Biochemist: The target is a DUF2249 domain-containing protein from Halobacteria: MQSPETVVDGTNAPSDRPRTVIDVRSLGPPEPLKNTLEKLVELPDETVLVQRNDRVPQFLFPKLEDRGYAYETVEGGEASDDSEGRSPSSGRTQSGDEVVTVIWRP

The starting antibody Fv, numbered sequentially along each chain, is: VH: QVQLVQSGAEVKKPGSSVKVSCKASGYTSTSGTTEWVRQAPGQGLEWMGIIYPFINDADYNQRFKGRVTITADESTSTAYMELSSLRSEDTAVYYCARRATPKTPAFTLWGQGTLVTVSS VL: DIVMTQTPLSLSVTPGQPASISCRSSQSLLGASGKQYLHWYLQKPGQSPQLLIYEASNRLSGVPDRFSGSGSGTDFTLKISRVEAEDVGVYYCMQQFKAPYTFGQGTKLEIK

Predicted complex (target, then binder):
């Protein structure tokens, strides 16, 4: 997975708006959903929110649609960040693909 | 110590509705979600859906879409599951379940179960 | 939907002997964090399910150390090193990777 700015550029999100990243990969349910929705309430309408997640955030999508947001999800980028604050532990030597969801007001 | 206490057994006719309650006694977790799982007699477990009280919204197993409504009342620490248009195949024990801590994502707290019998 | 397949569906074990239960998922349960979204439950006769193992290998506090979980991706195993009488019941694996969350068919453990 490329940097958050590069991921946004590969989507239909507006390229000329400010961007904010939230990382929810280490959070358990319901915190990824809760933190993402709370962050959207805080942000100005012109700001693009980029969520980094451990899995596809299936339950987020209908909540975004109900609130009038557009979004795109990018799964399994070219650069998975194994060194992100989740280090290999308990003898594990592998990780799955990162999921990035780009969220904006159309 | 937190317990989930469910409403009592019910006998229902086909085509009617049932509403099962699940009260968290002595529990004030900020996570607050409750999930519902059912088990037909002699059968396995089937996930039905989840309620998020902090946004007053739910998600459902699409298998039950249109027939199930899951709600919560935070003032009484109670979650509800309502299943409509009951059929004999809906005869099952209905469980509520919660995560006791954010650290364990799996269901660590389960209600005692509520038997719903659908017969004509 | 992710299909969870357990084998065997029933086991009869002499007390003190080991037991092993396999669970296979129709797709990988591995998250980007390296977590395996696979959990094991025991439902004792007449009781609600209770969590034993979460995220493939983590034993819940209070669960005896004779229970262990292992596996990765699509293939998972629950082992009981020495079966005791209180281990009787139905064991279920469950995936929490992709909704709808799904359970295996169950493995009934009996004492012989």
């Amino acid at each position: 997975m490329q940097s958050p700015e590069t991921v946004v550029d590969g989507t239909n999100a507006p390229s000329d708006r400010p961007r904010t990243v939230i990382d929810v990969r280490s959070l358990g349910p319901p915190e990824p959903l809760k933190n993402t929705l709370e962050k959207l309430v805080e942000l100005p309408d012109e700001t693009v929110l980029v969520q980094r997640n451990d899995r596809v955030p299936q339950f987020l999508f209908p909540k975004l649609e109900d609130r009038g947001y557009a979004y795109e999800t990018v799964e399994g980028g070219e650069a998975s960040d194994d060194s992100e604050g989740r280090s290999p532990s308990s003898g594990r030597t592998q990780s799955g693909d990162e999921v990035v969801t780009v969220i904006w007001r159309p | 110590q937190v317990q989930l206490v469910q409403s009592g057994a019910e006998v229902k006719k086909p085509g009617s509705s049932v509403k099962v309650s699940c009260k968290a006694s002595g529990y004030t977790s900020t996570s607050g979600t409750t999930e519902w799982v059912r088990q037909a007699p002699g059968q396995g477990l089937e996930w039905m859906g989840i309620i998020y009280p902090f946004i007053n919204d739910a998600d459902y197993n699409q298998r039950f879409k249109g027939r199930v409504t899951i709600t919560a009342d935070e003032s009484t620490s109670t979650a509800y599951m309502e299943l409509s248009s009951l059929r004999s195949e809906d005869t099952a024990v209905y469980y509520c379940a919660r995560r006791a801590t954010p650290k364990t994502p799996a269901f660590t707290l389960w209600g005692q179960g509520t038997l719903v019998t659908v017969s004509s | 939907d992710i299909v969870m397949t357990q084998t065997p569906l029933s086991l009869s074990v002499t007390p003190g002997q080991p037991a092993s239960i396999s669970c296979r998922s129709s797709q990988s349960l591995l998250g980007a964090s390296g977590k395996q979204y696979l959990h094991w439950y025991l439902q004792k006769p007449g009781q609600s399910p209770q969590l034993l193992i979460y995220e493939a290998s983590n034993r819940l506090s209070g669960v005896p150390d004779r229970f262990s979980g292992s596996g990765s991706g699509t293939d998972f195993t629950l082992k009981i090193s020495r079966v005791e009488a209180e281990d009787v019941g139905v064991y279920y694996c469950m995936q929490q990777f992709k909704a709808p969350y799904t359970f295996g068919q169950g493995t009934k453990l009996e004492i012989k």

All structures and binding outcomes here are computational predictions, not measurements.

What does VH T104V do?

Structural biologist: This design is expected to be a stronger binder than the start and becomes the incumbent. The contacts don't explain why: neither threonine nor valine at this CDR-H3 position steadily touches the target, and VL S72 loses its hydrogen bond to target Q94.

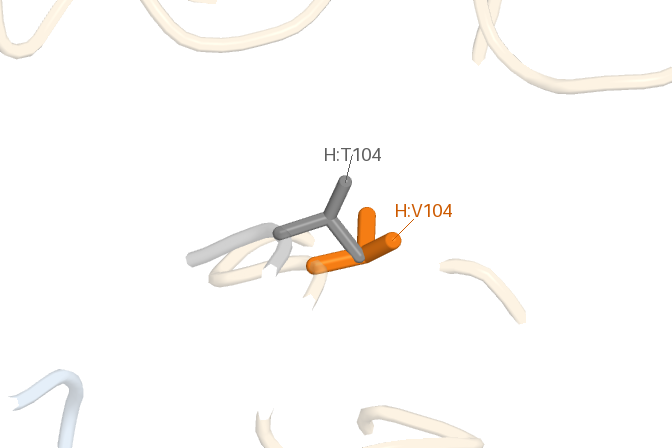
VH T104V, with the old side chain gray and the new one orange; target residues, otherwise blue, are too distant to appear. Dashes in these pictures mark polar contacts in a single prediction; the text follows the consensus of the predictions, so the two can differ.

Biochemist: What about VH F54I/D57Y/D59E with VL Y101M?

Structural biologist: A far weaker binder is expected, so the incumbent stays. The replacements alter both CDR-H2 aspartates that form salt bridges with target K63, and remove rings resting on target P30, K34 and F59. The new complex cannot be modelled reliably, so its contacts are unknown.

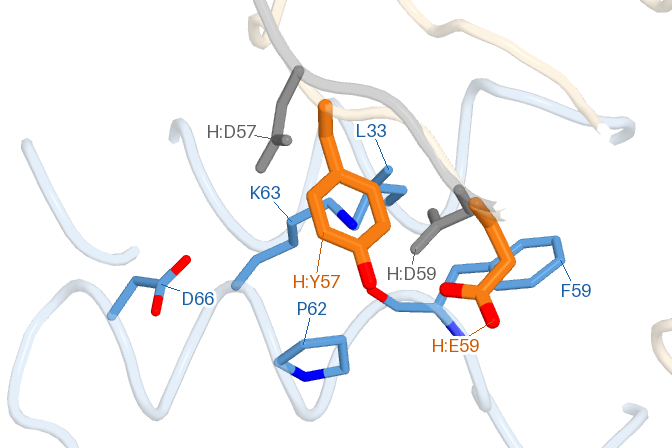
VH D57Y/D59E laid onto the incumbent's pose, near target F59, K63 and D66.

Biochemist: And VH Y52W with VL L30H/A32H/Y101L?

Structural biologist: Predicted binding is about the same, and none is kept. VH W52 trades target K63 for F59, while VL H32 adds contact with target D97 and V99. However, CDR-L1 lets go of target S95 and G96, and VL L101 misses target F59, which the tyrosine reaches. Gains and losses may cancel.

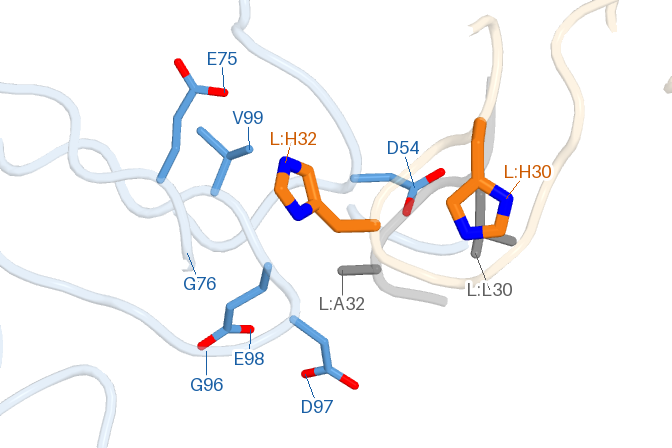
VL L30H/A32H with target D54 and G96 through V99.

Biochemist: How does VH F54Y with VL Y37F/F97I fare?

Structural biologist: It is expected to be a far weaker binder and is dropped. Without its hydroxyl, VL F37 cannot hydrogen-bond to target D54, and the backbones of VL A32 and S33 also lose bonds to that carboxylate. VH Y54 leaves target P30, and VL I97 only grazes target R55. Depriving a charged group of partners is plausibly costly, though no replacement is isolated.

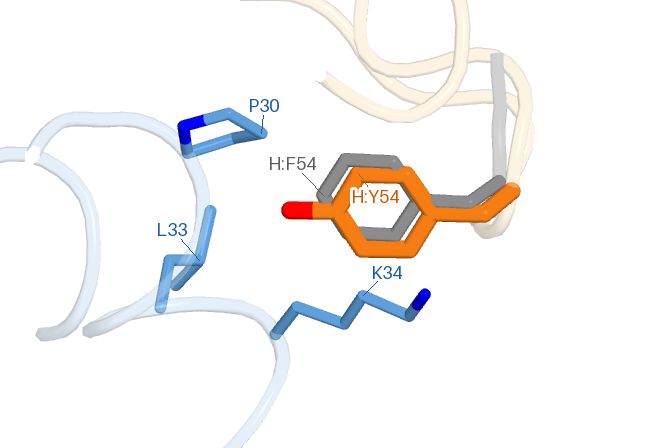
VH F54Y beside target P30, L33 and K34.

Biochemist: What happens with VL A99Q alone?

Structural biologist: The prediction is a far weaker binder, so alanine stays. This CDR-L3 alanine lies against target F59 and bonds through its backbone to target Q58. Glutamine still touches the ring but loses the bond, while VH W47 and D59 lose contact with that ring. The longer side chain probably crowds a snug site.

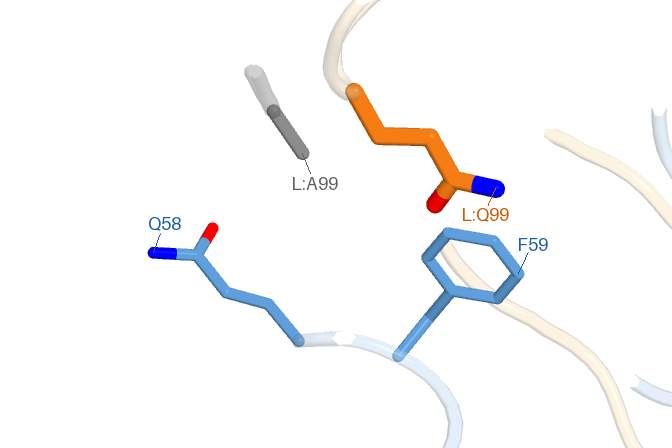
VL A99Q with target Q58 and F59.

Biochemist: What of VH Y52F with VL L30V/K98E?

Structural biologist: Binding is expected to be comparable, leaving the incumbent in place. In CDR-H2, VH F52 keeps target P30 and L33 and exchanges K63 for F59, which VH I50 now also meets. The shorter VL V30 loses target S95 and G96, and VL position 98 only brushes target Q58 with either charge.

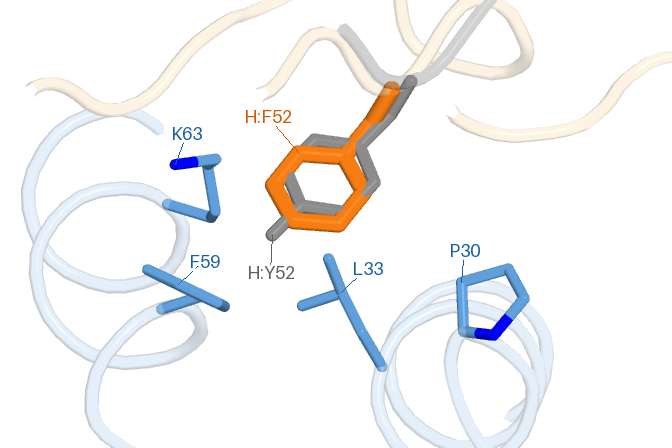
VH Y52F among target P30, L33, F59 and K63.

Biochemist: And VL S33T?

Structural biologist: No real change in binding is predicted, so it is not adopted. Threonine preserves this CDR-L1 serine's backbone and side-chain hydrogen bonds to target D54. With its extra methyl group it also reaches target R25, without evident benefit.

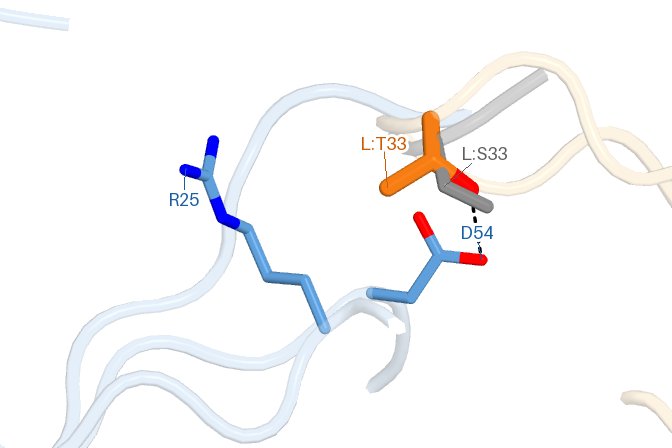
VL S33T next to target R25 and D54.

Biochemist: What about VH Y52F/K103E with VL S33T?

Structural biologist: This is expected to be a stronger binder, and all three join VH T104V in the incumbent. VH F52 and I50 gain target F59, and VH F54 gains target L33, extending the nonpolar contact. VL T33 again reaches target R25. VH position 103, in CDR-H3, has no stable contact before or after. Its charge reversal is the only replacement not seen earlier and might act at a distance, but the gain could require the combination.

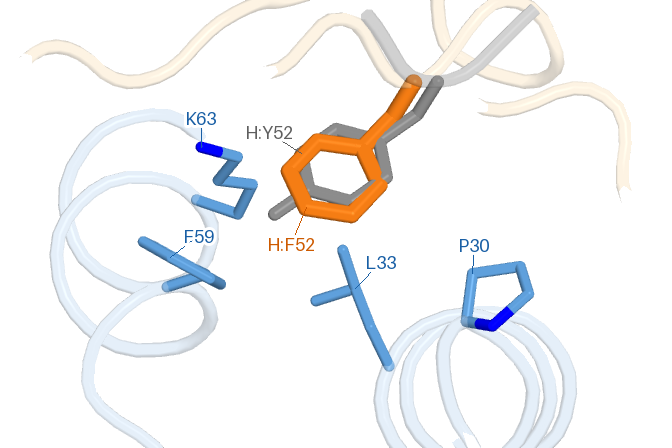
VH Y52F facing target P30, L33, F59 and K63.

Biochemist: How about VH V104I with VL T33S/K98D/A99G?

Structural biologist: A weaker binder is expected, and the incumbent holds. VL D98 gains a hydrogen bond to target Q58, but VL G99 gives up its own, along with contact to target F59. VL S33 loses target R25, and VH position 104 remains unengaged. Glycine's missing methyl and greater flexibility may matter, which would fit a site sized for alanine.

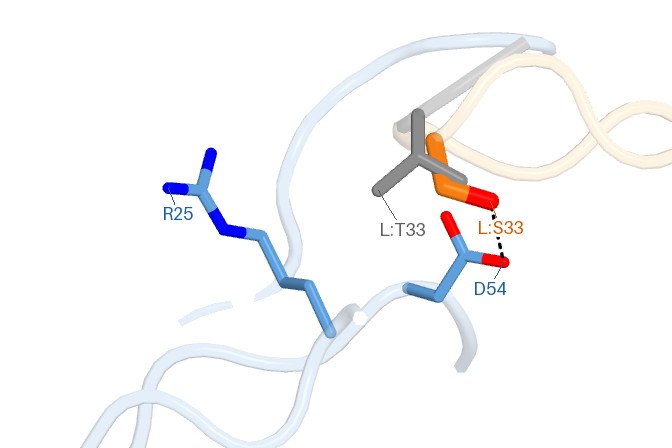
VL T33S beside target R25 and D54.

Biochemist: What does VH S31D do?

Structural biologist: It is expected to bind about as well as the incumbent, which stays. The CDR-H1 serine merely skims target P30, whereas aspartate forms a salt bridge with target K34. It also approaches target E31, whose repulsion may offset the attraction.

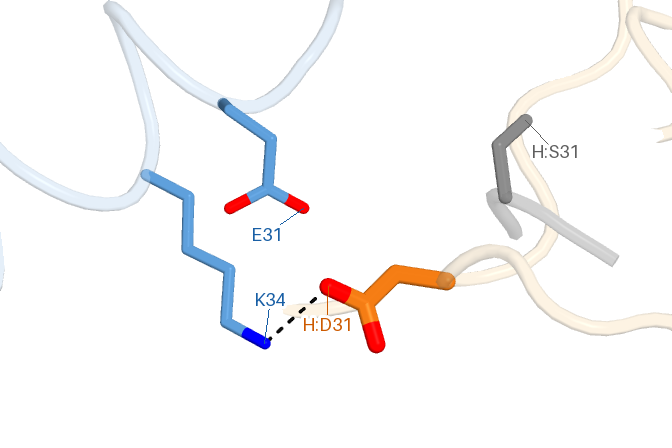
VH S31D near target E31 and K34, with the old binder laid onto the new pose.

Biochemist: And VH S31G/F52L with VL F97L?

Structural biologist: That design is expected to be a weaker binder and is set aside. VH L52 retains target L33 but loses P30 and F59, and VH G31 and T33 no longer meet target P30. VL L97 makes only glancing contact with target R55. Leucine may be too small to span the patch covered by rings at VH position 52, although the accompanying replacements leave that uncertain.

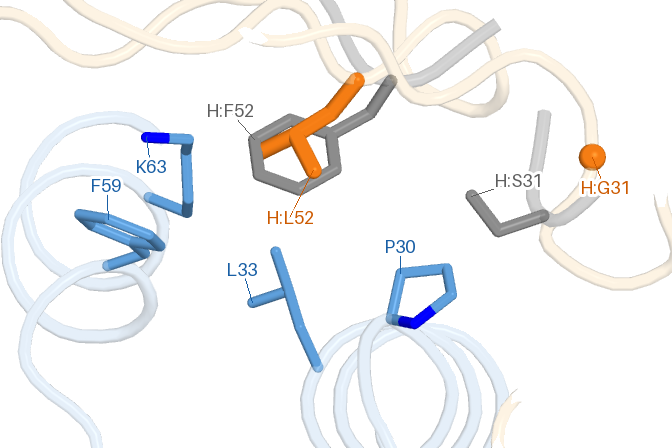
VH S31G/F52L with target P30, L33 and F59.

Biochemist: What comes of VH I50W/D59W with VL L30H/G31N?

Structural biologist: The expectation is a weaker binder, so nothing carries forward. The antibody sits differently: VH positions 50 and 59 leave target F59 for K34 and P30 respectively, and the salt bridge from VH D59 to target K63 disappears. The replaced CDR-L1 residues move from around target G96 toward D23, S26 and L27. The tryptophans may be too bulky for the original arrangement.

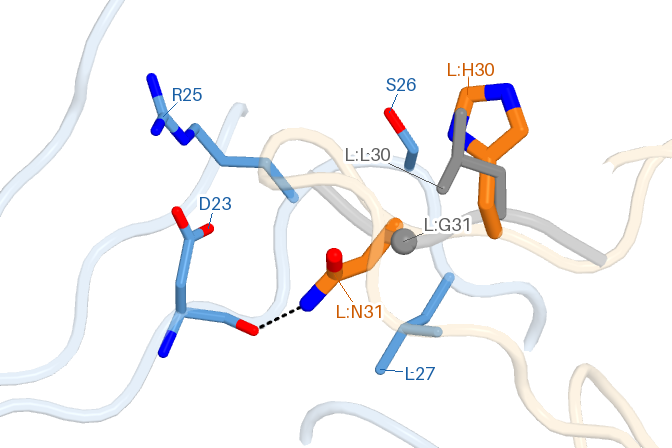
VL L30H/G31N near target D23, S26 and L27, with the old binder laid onto the new pose.

Biochemist: How does VH A58F with VL G31L/K35R/Y101S fare?

Structural biologist: It is expected to be a far weaker binder and is discarded. In the incumbent, VL Y101 leans on target F59, while the other replaced residues hardly reach the target. Losing that ring or adding bulk at the margins could hurt, but without a dependable model of the complex the cause stays open.

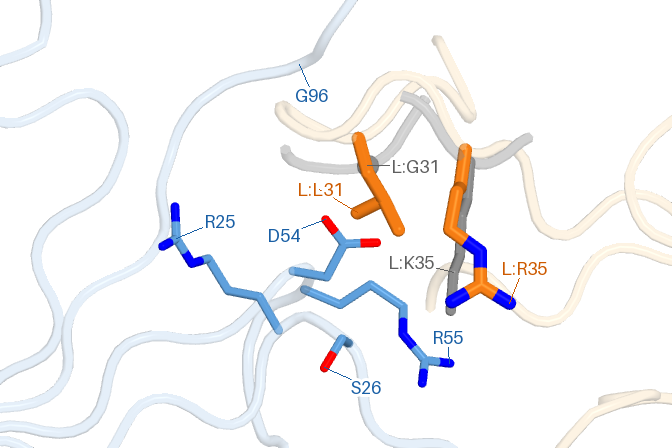
VL G31L/K35R laid onto the incumbent's pose, near target R25, S26, D54 and G96.

Biochemist: What about VH S31D/P105W with VL L30F/Q96E?

Structural biologist: A stronger binder is expected, and all four enter the incumbent. Where the CDR-H3 proline has no lasting contact, VH W105 lies along target S26, L27, G28 and P29. VH D31 pairs with target K34, VL position 30 shifts from target S95 and G96 to Q94 and S95, and VL E96 keeps the backbone bond to target R55. A broad indole suits a loop whose backbone is exposed at glycine, so tryptophan is a plausible contributor, but no design tests it alone.

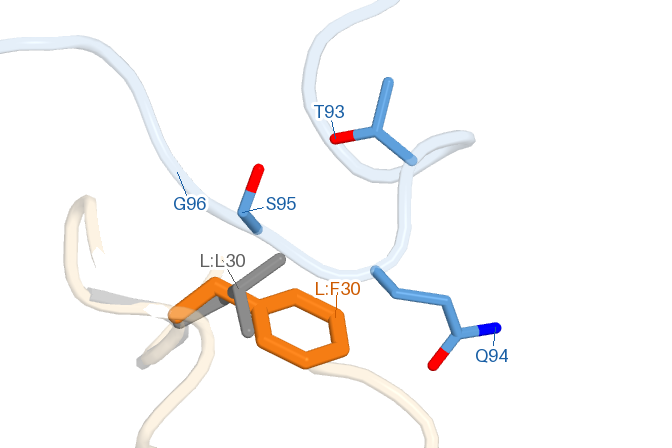
VL L30F alongside target T93, Q94, S95 and G96.

Biochemist: And VL G31S/T33Y/Y37Q?

Structural biologist: This one is expected to be a weaker binder, so the incumbent remains. VL Y33 rests against target R25 and S26 but lacks threonine's hydrogen bonds to target D54. VL positions 32 and 37 also lose bonds to that carboxylate, and VL S31 loses the backbone bond to target G96. The new packing apparently cannot make up for this polar network.

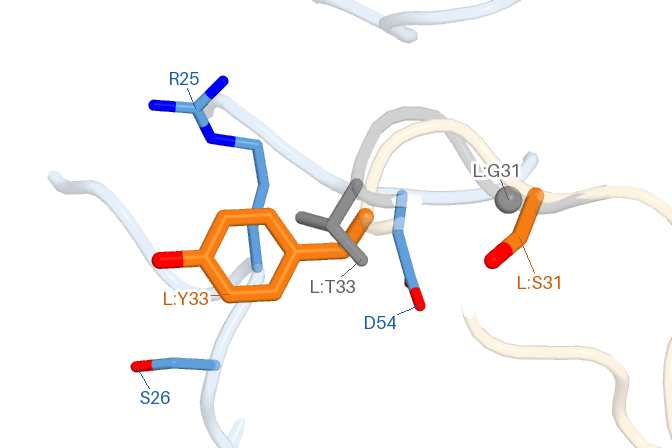
VL G31S/T33Y with target R25, S26 and D54.

Biochemist: What happens with VL F30N/A32Y/G34P/Y37R?

Structural biologist: The predictions point to a weaker binder, and it is not kept. VL Y32 spreads across more surface and hydrogen-bonds to target E75. VL R37 forms a salt bridge with target D54, but sits near the like-charged target R55. Meanwhile CDR-L1 releases target Q94 through G96, and VL T33 loses target R25 and its backbone bond to target D54. Those losses may outweigh the gains.

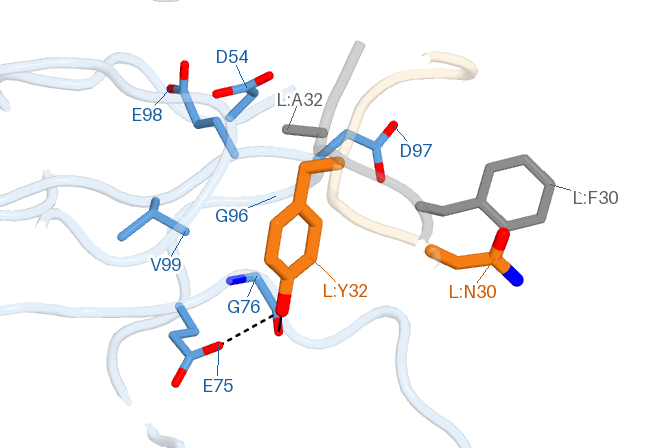
VL F30N/A32Y near target D54, E75 and G96 through V99.

Biochemist: What does VL F97L do alone?

Structural biologist: Predicted binding is essentially unchanged, and phenylalanine stays. Leucine also lies against target R55, so this CDR-L3 contact seems not to require a ring. That suggests the VH replacements caused the earlier decline with VH S31G/F52L and VL F97L, though the background differs.

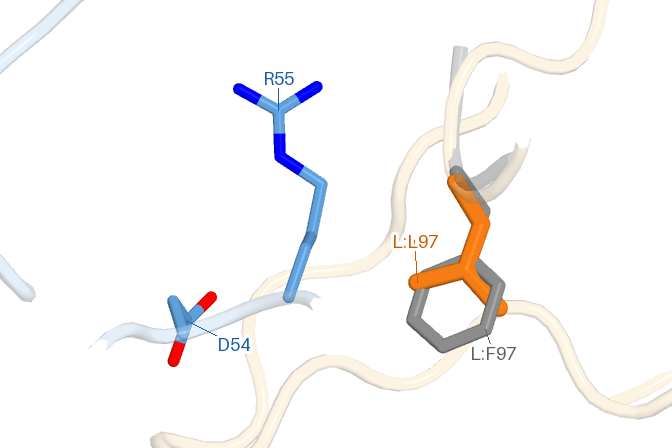
VL F97L beside target D54 and R55.

Biochemist: Which design is best overall?

Structural biologist: The incumbent, carrying VH S31D/Y52F/K103E/T104V/P105W and VL L30F/S33T/Q96E. It is expected to be a far stronger binder than the start, and its interface is confidently modelled. Its sequence is: VH: QVQLVQSGAEVKKPGSSVKVSCKASGYTSTDGTTEWVRQAPGQGLEWMGIIFPFINDADYNQRFKGRVTITADESTSTAYMELSSLRSEDTAVYYCARRATPEVWAFTLWGQGTLVTVSS VL: DIVMTQTPLSLSVTPGQPASISCRSSQSLFGATGKQYLHWYLQKPGQSPQLLIYEASNRLSGVPDRFSGSGSGTDFTLKISRVEAEDVGVYYCMQEFKAPYTFGQGTKLEIK

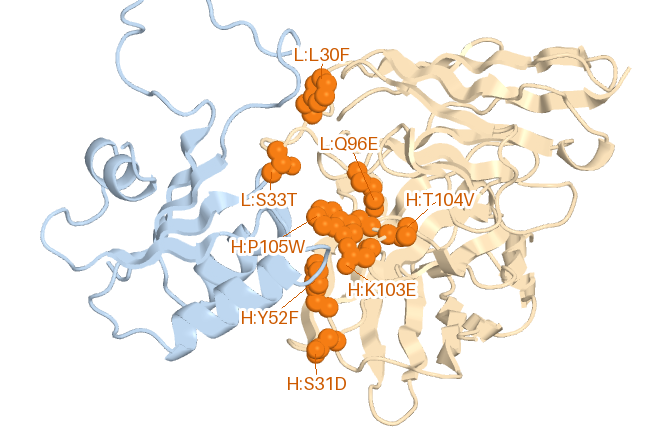
The final complex, with the target pale blue, the binder pale orange and the replaced side chains as orange spheres.

Biochemist: What does this target want from a binder?

Structural biologist: The predictions favor nonpolar cover for target P30, L33 and F59, from rings at VH 52 and 54 supported by VH W47 and I50 and VL Y101. Alanine suits VL 99, beside target F59. Around that patch, VH D57 and D59 pair with target K63, and VH D31 with target K34, though that replacement alone is neutral. VH W105 covers target S26 through P29, with its benefit seen only in combination.

They also favor hydrogen-bond donors around target D54: the CDR-L1 backbone, serine or threonine at VL 33, and tyrosine at VL 37. Leucine or phenylalanine serves at VL 97, and valine is preferred to threonine at VH 104 for no visible reason.

The clearest thing to avoid is glutamine at VL 99. Combined replacements also argue against glycine there, tryptophans at VH 50 and 59, leucine at VH 52, and CDR-L1 changes that sacrifice hydrogen bonds to target D54.